# Designing a minibinder against ornithine carbamoyltransferase

The target is a bacterial ornithine carbamoyltransferase.

Target sequence: MPWAKATPSCAINALAMLFFFTSTRTRGSFEAGMAQLGGHAAFIESQTTQISHGDTAKEIGEIYGRYFDGIAIRQCDWGVGNQYLREVAAASRVPVLNMQCDVYHPFQILADLMTIMEHYGREGIRGKTINVAWAYASSYQKPISVPQSLILLMTRFGMHVRLTHPPEYKLMPDIVEQARDNSKKHGGSFEIGHDFDEGFKGADILYPKSWGAC

Starting binder: SAADAELHEAFREMLLFGVMGFGWDVEVSDDPENDSDLHIKWVNEDDPSRKLEFLLASASEAAAQ

The predicted pose of the binder on its target:
């Protein structure tokens, strides 16, 4: 796959990919997108490892850091995921990569921005309007990481960002405040609305995050 | 260019939100063989020979497989 191009002289990298609470049936859709040419990736589910038997984040960081060149983690449990990644990173001698936590979804959103830039050019995205529309699908809050990373990155680039969600599905206040600060610093705008039709009007880019509703 | 430097810095900032480790820097640059891809490198601050390299491609390229 394109993002797996490795240089021949330093092509061998070993990456541990550690997954938590991803529902036991969600594995199939993830397999095709995780291949890396010139490197090795290990898919590790917490339920099939020593993690389910009580290994601490510190132990995982120390142990996997000895055997791998990087540790990629997906831990989306609310109030737990980001802290767990921090604890693993503090103990690890190799980089810890956030695939997704309860707060952020960095790699997906960076890839989405790159797609937008292919259309408008790197300078052409400034001043464009994006509508980020989302709602909870269940009692989980892990979908919140997508809109939170989106508003931070897009305001950082001076876009006009509209966040549209039902009134009861607020994002974290700290993240909303940072998005407003980004807009002030970088020349775009940030606004929150609750009417999806109004959010769509005049937007250059629509980012619907729907789980079969709307 | 200034737009390129801004892009690389913004990507670096977002990647640092995702990496909680200390002692690692993140370098972002264009892929010399494909202008639409980014080369991301995590580099140990004390030992630059210790690194992890990724190529980040757009979502449209991933979907085209």
């Amino acid at each position: 796959m394109p993002w797996a191009k490795a240089t021949p002289s330093c092509a061998i990298n070993a990456l541990a990919m550690l997954f938590f609470f991803t529902s036991t049936r969600t594995r199939g859709s993830f397999e095709a997108g995780m291949a890396q040419l010139g490197g090795h990736a290990a898919f590790i589910e917490s339920q099939t490892t020593q993690i389910s038997h009580g290994d601490t984040a510190k132990e995982i960081g120390e142990i996997y850091g000895r055997y791998f060149d990087g540790i990629a983690i997906r831990q989306c449990d609310w109030g737990v995921g980001n802290q767990y990644l921090r604890e693993v990173a503090a103990a690890s001698r190799v980089p810890v990569l956030n695939m997704q936590c309860d707060v952020y979804h960095p790699f997906q959103i960076l890839a989405d921005l790159m797609t937008i830039m292919e259309h408008y050019g790197r300078e052409g995205i400034r001043g464009k309007t994006i509508n980020v529309a989302w709602a909870y699908a269940s009692s989980y809050q892990k979908p919140i990481s997508v809109p939170q990373s989106l508003i931070l990155l897009m305001t950082r680039f001076g876009m006009h960002v509209r966040l549209t969600h039902p009134p009861e599905y607020k994002l974290m206040p700290d993240i909303v405040e940072q998005a407003r600060d980004n807009s002030k610093k970088h020349g775009g705008s940030f606004e929150i609305g609750h009417d999806f039709d109004e959010g769509f009007k005049g937007a250059d880019i629509l980012y619907p995050k729907s789980w079969g509703a709307c | 260019s200034a737009a390129d430097a801004e892009l690389h810095e913004a990507f670096r900032e977002m990647l640092l939100f995702g990496v909680m480790g200390f002692g690692w820097d993140v370098e972002v640059s264009d892929d010399p063989e494909n202008d639409s891809d980014l080369h991301i490198k995590w580099v140990n601050e004390d030992d630059p020979s210790r690194k992890l390299e990724f190529l980040l491609a757009s979502a449209s390229e991933a979907a085209a497989q």

All structures and outcomes described here come from computation, and none has been measured experimentally.

## 1. Met20 to Phe

The binder's loop residue Met20 rests against the target's Leu85 and Arg86. Would a rigid Phe serve better?

The score is essentially unchanged, so the starting design remains the current lead. The ring gives up both contacts and only grazes the target's Ala89 and Val96, suggesting that Met20's packing adds little.

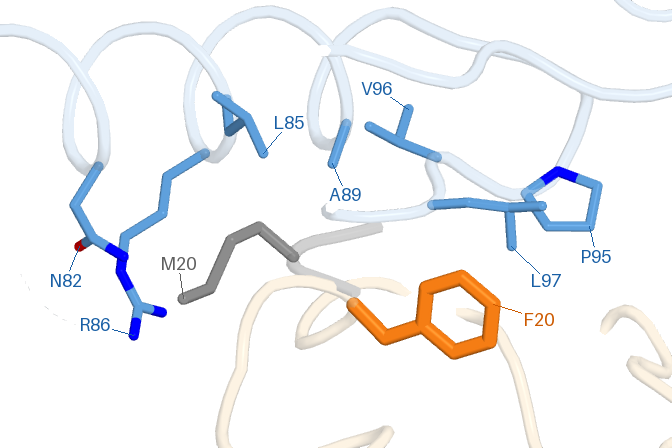
Met20 (gray) to Phe (orange), with target residues in blue, including Leu85, Arg86, Ala89 and Val96. Dashes in these pictures mark polar contacts in a single prediction; the text goes by what most predictions agree on, which may be fewer bonds.

## 2. Met20 to Leu

What if branched Leu takes Met20's place beside the target's Leu85 and Arg86?

The predicted effect is neutral, and Met stays. Leu merely brushes the target's Val96, another hint that this position carries little weight.

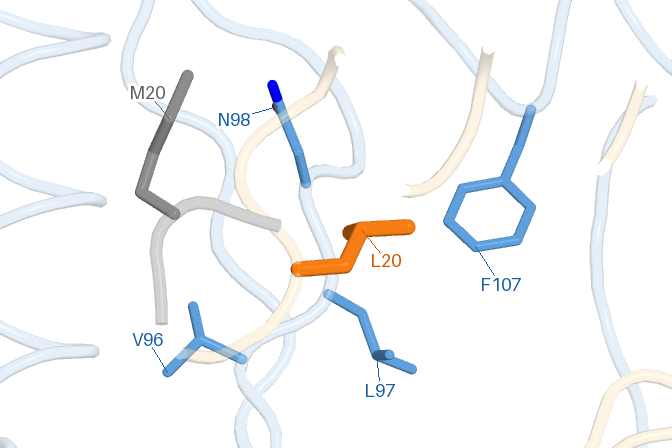
Met20 to Leu near target Val96 and Leu97, with the old binder overlaid on the new pose.

## 3. Asp30 to Leu

In the binder's first strand, Asp30 forms a salt bridge with the target's Arg122. Can uncharged Leu replace it?

Predicted affinity holds steady, and the current lead keeps Asp. Leu lies against the same arginine, so nonpolar contact may make up for the lost charge pair.

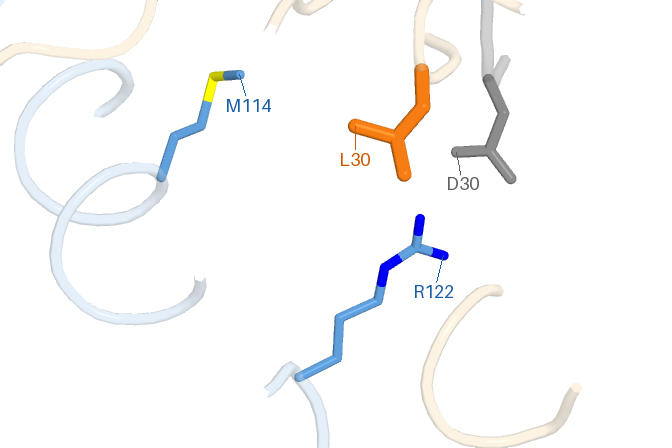
Asp30 to Leu beside target Met114 and Arg122.

## 4. Phe22 to Ser and Ala57 to Leu

The binder's loop residue Phe22 contacts the target's Ala90, while Ala57, in its third strand, skims the target's Ala111 and Met114. What happens with Ser at 22 and Leu at 57?

The modelled interface improves greatly, and both substitutions enter the current lead. Ser22 has no lasting partner, and Leu57 adds only light contact with the target's Ala32 and Gln36. Elsewhere, binder Ser36 hydrogen-bonds to target Glu118, and binder His39 and Phe54 meet target Leu37 and Gly33, respectively. The strands may sit better, but neither substitution can be credited alone.

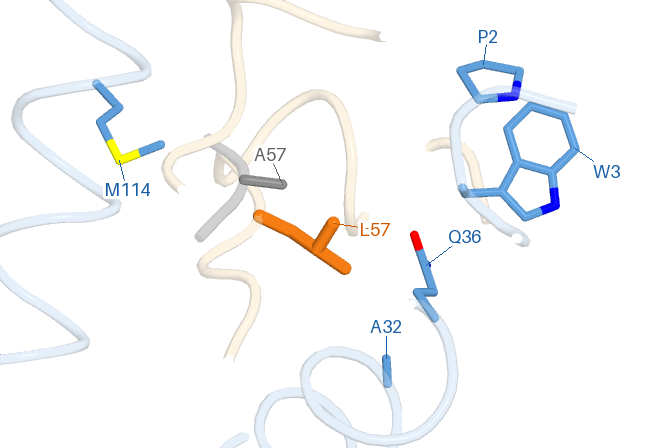
Ala57 to Leu near target Ala32, Gln36 and Met114.

## 5. Gly21 to Asn

Gly21, in a binder loop, hardly reaches the target's Ala89. What does an Asn side chain do here?

Predicted affinity increases sharply, and Asn21 is carried forward. It nestles against the target's Pro95 and hydrogen-bonds to the backbone of target Val96. The binder's Gly18 backbone also gains hydrogen bonds to the target's Asn82 and Asn98, suggesting that Asn settles the loop and the adjoining helix end.

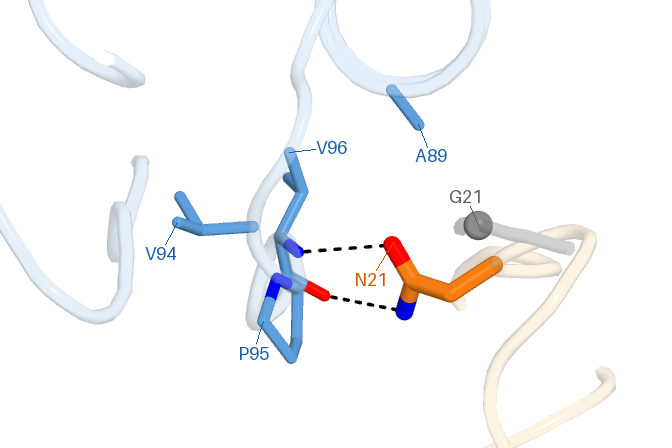
Gly21 to Asn near target Ala89, Pro95 and Val96.

## 6. Ala10 to Asp

On the binder's first helix, Ala10 sits against the target's Arg156 and Phe157. Does negatively charged Asp suit this spot?

The variant is far inferior by the score and is dropped. Asp forms a salt bridge with target Arg156 and a hydrogen bond to target Asn182, but the binder shifts, and its Leu7, Phe11 and Met14 each lose some packing. The polar gains probably cost the helix its fit.

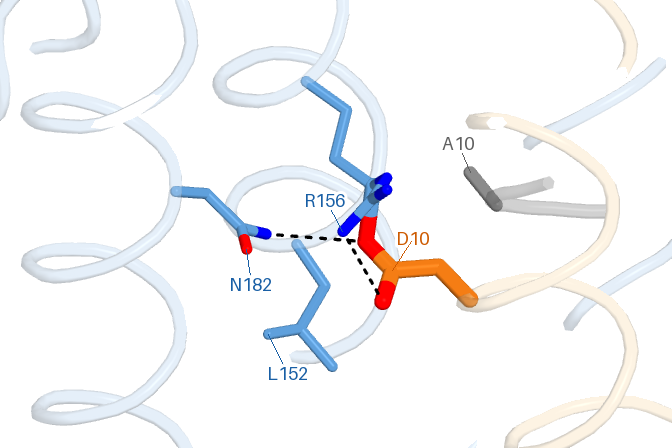
Ala10 to Asp near target Arg156 and Asn182, with the old binder overlaid on the new pose.

## 7. Lys51 to Ile

Lys51, in the binder's third strand, hydrogen-bonds through its backbone to the target's Asn13. Does changing it to Ile matter?

Hardly, by the score, so Lys remains. Ile keeps only faint contact with that asparagine, while binder Glu6 gains a salt bridge to target Arg156, perhaps offsetting the loss.

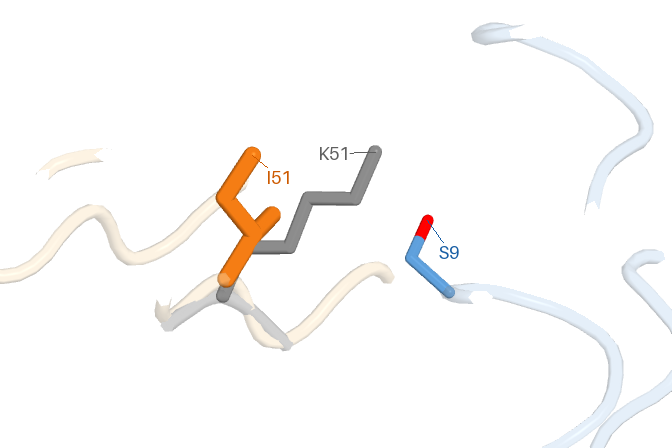
Lys51 to Ile with target Ser9.

## 8. Glu6 to Asn

Glu6, on the binder's first helix, just reaches the target's Arg126. How does shorter, neutral Asn fare?

The predicted effect is negative, and Glu stays. Asn hydrogen-bonds to the backbone of target Arg156, but binder Lys51 loses its bond to target Asn13. A negative charge may be useful near these arginines even without a steady salt bridge.

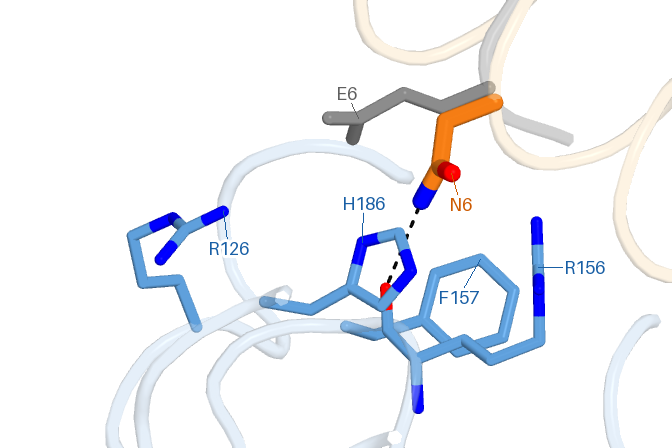
Glu6 to Asn near target Arg126, Arg156 and Phe157.

## 9. Val19 to Ile

The binder's loop residue Val19 leans on the target's Val96. What follows from Ile, one carbon larger?

The modelled interface deteriorates markedly, so Val is retained. Ile additionally reaches the target's Leu85 and Asn98, but the backbone hydrogen bonds from binder Gly18 to target Asn98 and from binder Leu55 to target Gly33 disappear. The extra bulk may push these partners out of alignment.

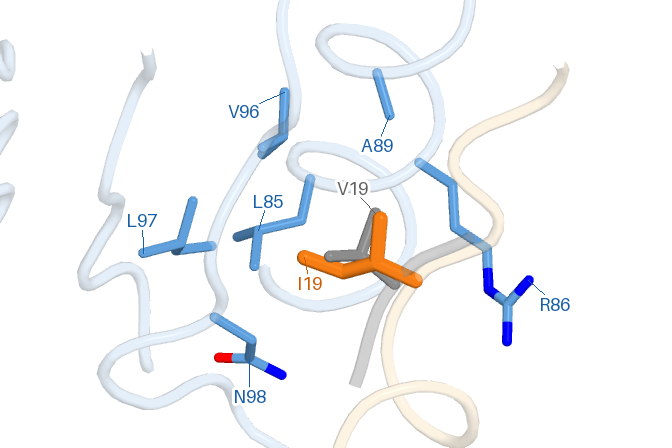
Val19 to Ile among target Leu85, Val96 and Asn98.

## 10. Trp24 to Gln

Trp24, in the binder's first strand, covers the target's Val94 and Pro95. How does polar Gln compare?

Predicted affinity decreases steeply, and Trp stays. Gln finds no stable partner, the binder moves, and its Asn21 loses contact with target Pro95. The broad ring likely anchors this region.

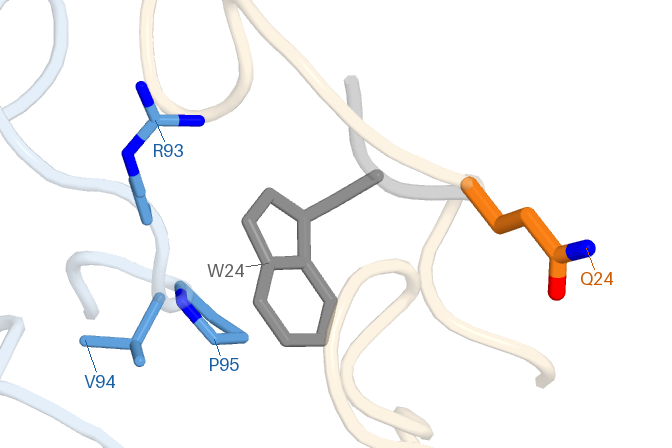
Trp24 to Gln beside target Arg93, Val94 and Pro95.

## 11. Phe17 to Ser

Late in the binder's first helix, Phe17 meets the target's Tyr104 and Leu152. What if it shrinks to Ser?

This design is inferior by the score and is set aside. Ser retains only a trace of contact with the tyrosine, and binder Gly18 loses its bond to target Asn98. The patch seems to need a large hydrophobic partner.

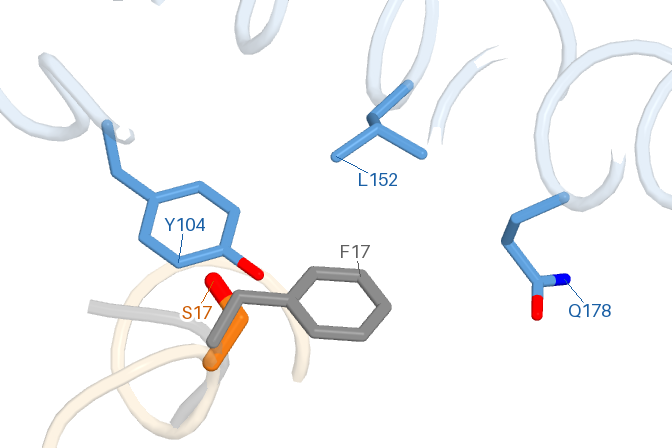
Phe17 to Ser near target Tyr104 and Leu152.

## 12. Asp30 to Val

The binder's Asp30 still pairs with the target's Arg122. Would Val, which favors strands, change the result?

The step scores about level with the current lead, which keeps Asp. Val only skims the target's Met114 and Arg122. As with Leu, the salt bridge appears dispensable.

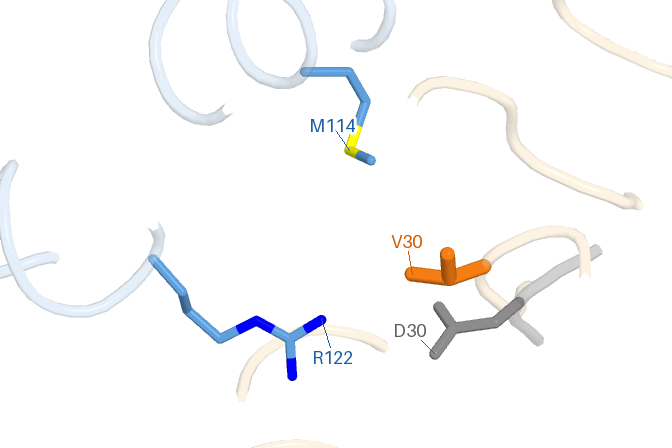
Asp30 to Val beside target Met114 and Arg122.

## 13. Phe17 to Trp

What if the binder's Phe17, lying against the target's Tyr104 and Leu152, grows to Trp?

Predicted affinity scarcely moves, and Phe remains. Trp keeps the same partners, suggesting that either aromatic side chain covers the patch adequately.

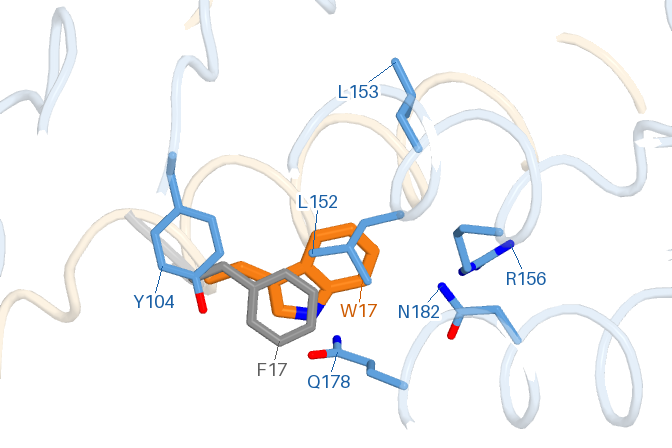
Phe17 to Trp near target Tyr104, Leu152 and Leu153.

## 14. Leu55 to Phe

Leu55, in the binder's third strand, touches the target's Gly33, Gln36 and Leu37 and shares a backbone hydrogen bond with that glycine. Does Phe fit here?

The modelled interface deteriorates, so Leu stays. Phe contacts the target's Lys5 and Leu37 but forfeits the backbone bond, possibly because its ring holds the strand away from the target helix.

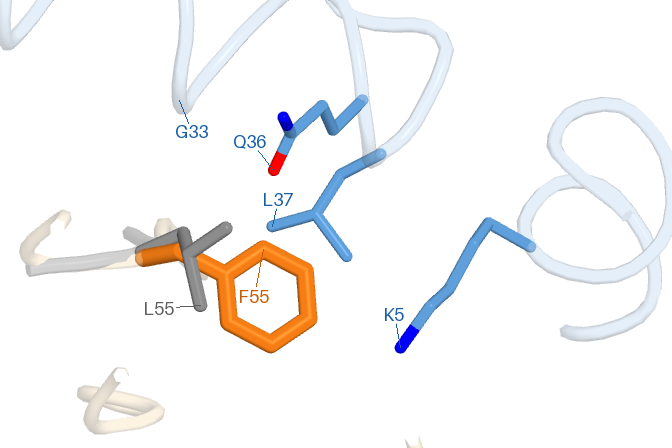
Leu55 to Phe among target Lys5, Gly33, Gln36 and Leu37.

## 15. Asn21 to Trp

The binder's Asn21 engages the target's Pro95 and Val96 backbone. What does much larger Trp bring?

The predicted effect is strongly negative, and Asn is kept. Trp preserves both interactions and adds packing against that valine, yet binder Gly18 loses its bond to target Asn98. Bulk may distort the loop, though the contacts do not fully explain so large a drop.

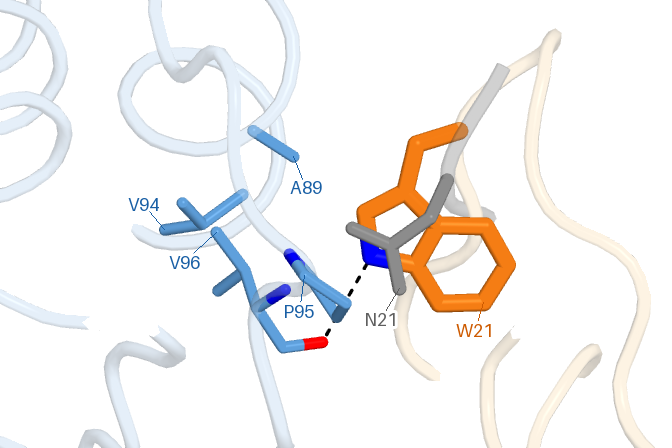
Asn21 to Trp beside target Pro95 and Val96.

## 16. Phe11 to Ala

From the binder's first helix, Phe11 presses against the target's Leu110, Leu113 and Met114. What comes of trimming it to Ala?

The variant is superior by the score and becomes the current lead. Ala touches only target Leu110, but binder Leu7 now reaches target Met114, and the binder's Ser60 backbone bonds to target Thr115. Removing the ring may let other residues settle closer.

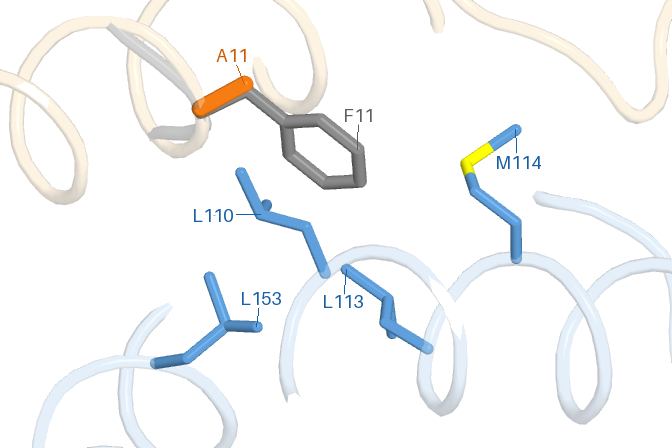
Phe11 to Ala near target Leu110, Leu113 and Met114.

## 17. Leu15 to Tyr and Leu57 to Lys

Leu15, on the binder's first helix, contacts the target's Phe107 and Leu110, while binder Leu57 brushes the target's Ala32, Gln36 and Ala111. How do Tyr at 15 and Lys at 57 fare together?

Predicted affinity decreases, and neither is adopted. Lys hydrogen-bonds to target Gln36, but Tyr makes no consistent contact. Lost hydrophobic packing is a plausible cause, although the step does not separate the substitutions.

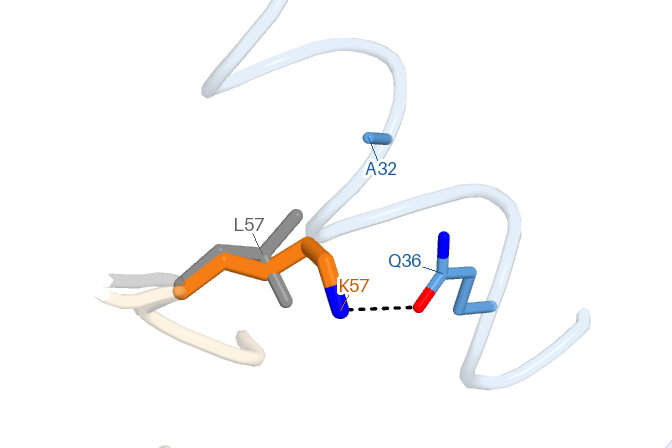
Leu57 to Lys near target Ala32 and Gln36.

## 18. Asn21 to Ile and Phe54 to Val

The binder's Asn21 meets the target's Pro95 and Val96, and its third-strand Phe54 lies among the target's Phe30, Gly33, Met34 and Phe107. What about Ile at 21 with Val at 54?

The pair has a negative predicted effect, leaving the current lead in place. Ile touches target Ala89 and lacks Asn's hydrogen bond, while Val retains only target Phe30. Either loss could be responsible.

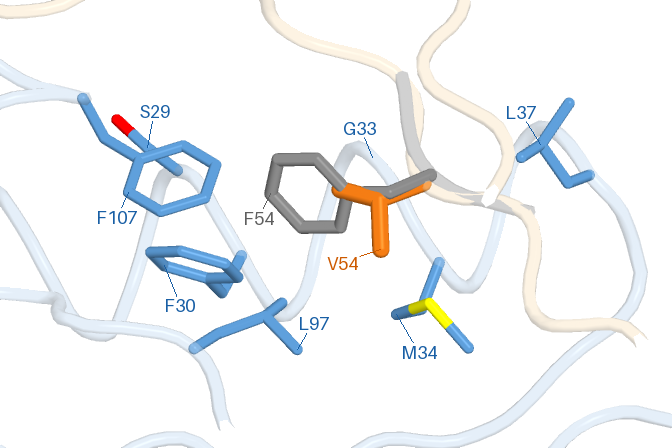
Phe54 to Val among target Phe30, Gly33, Met34 and Phe107.

## What this target wants from a binder

The best design overall is far superior to the start by the score and has a confidently predicted interface. It carries Phe11 to Ala, Gly21 to Asn, Phe22 to Ser and Ala57 to Leu.

Final binder: SAADAELHEAAREMLLFGVMNSGWDVEVSDDPENDSDLHIKWVNEDDPSRKLEFLLLSASEAAAQ

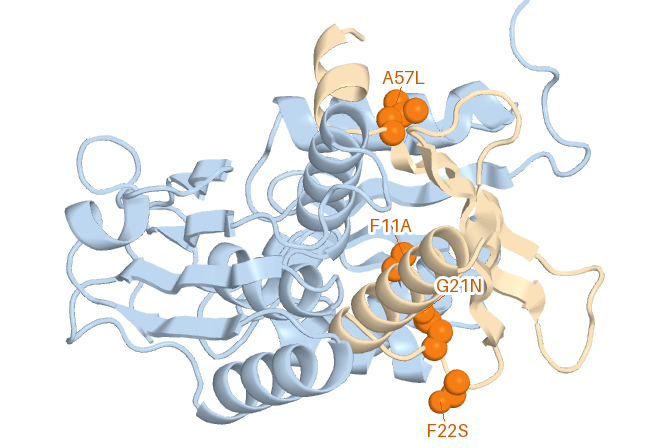
The final complex, with the target pale blue, the binder pale orange and the substituted side chains as orange spheres.

The predictions favor a closely fitted binder loop, with Val at 19 and Asn at 21, supported by Trp24 over the target's Val94 and Pro95. Extra bulk at 19 or 21 is best avoided, and every variant that loses the bond from binder Gly18 to target Asn98 scores lower.

On the binder's first helix, they favor small Ala at 10 and 11, acidic Glu at 6 and an aromatic ring at 17. In the third strand, Leu is preferred to Phe at 55, probably because it preserves the backbone bond to target Gly33. Binder Leu15, Ser22, Phe54 and Leu57 also look worth keeping, though each was tested only in a paired step.

Binder positions 20, 30 and 51 tolerate the substitutions tried. Across the modelled interface, a new salt bridge or extra packing seldom pays if it displaces the helix or breaks backbone hydrogen bonds.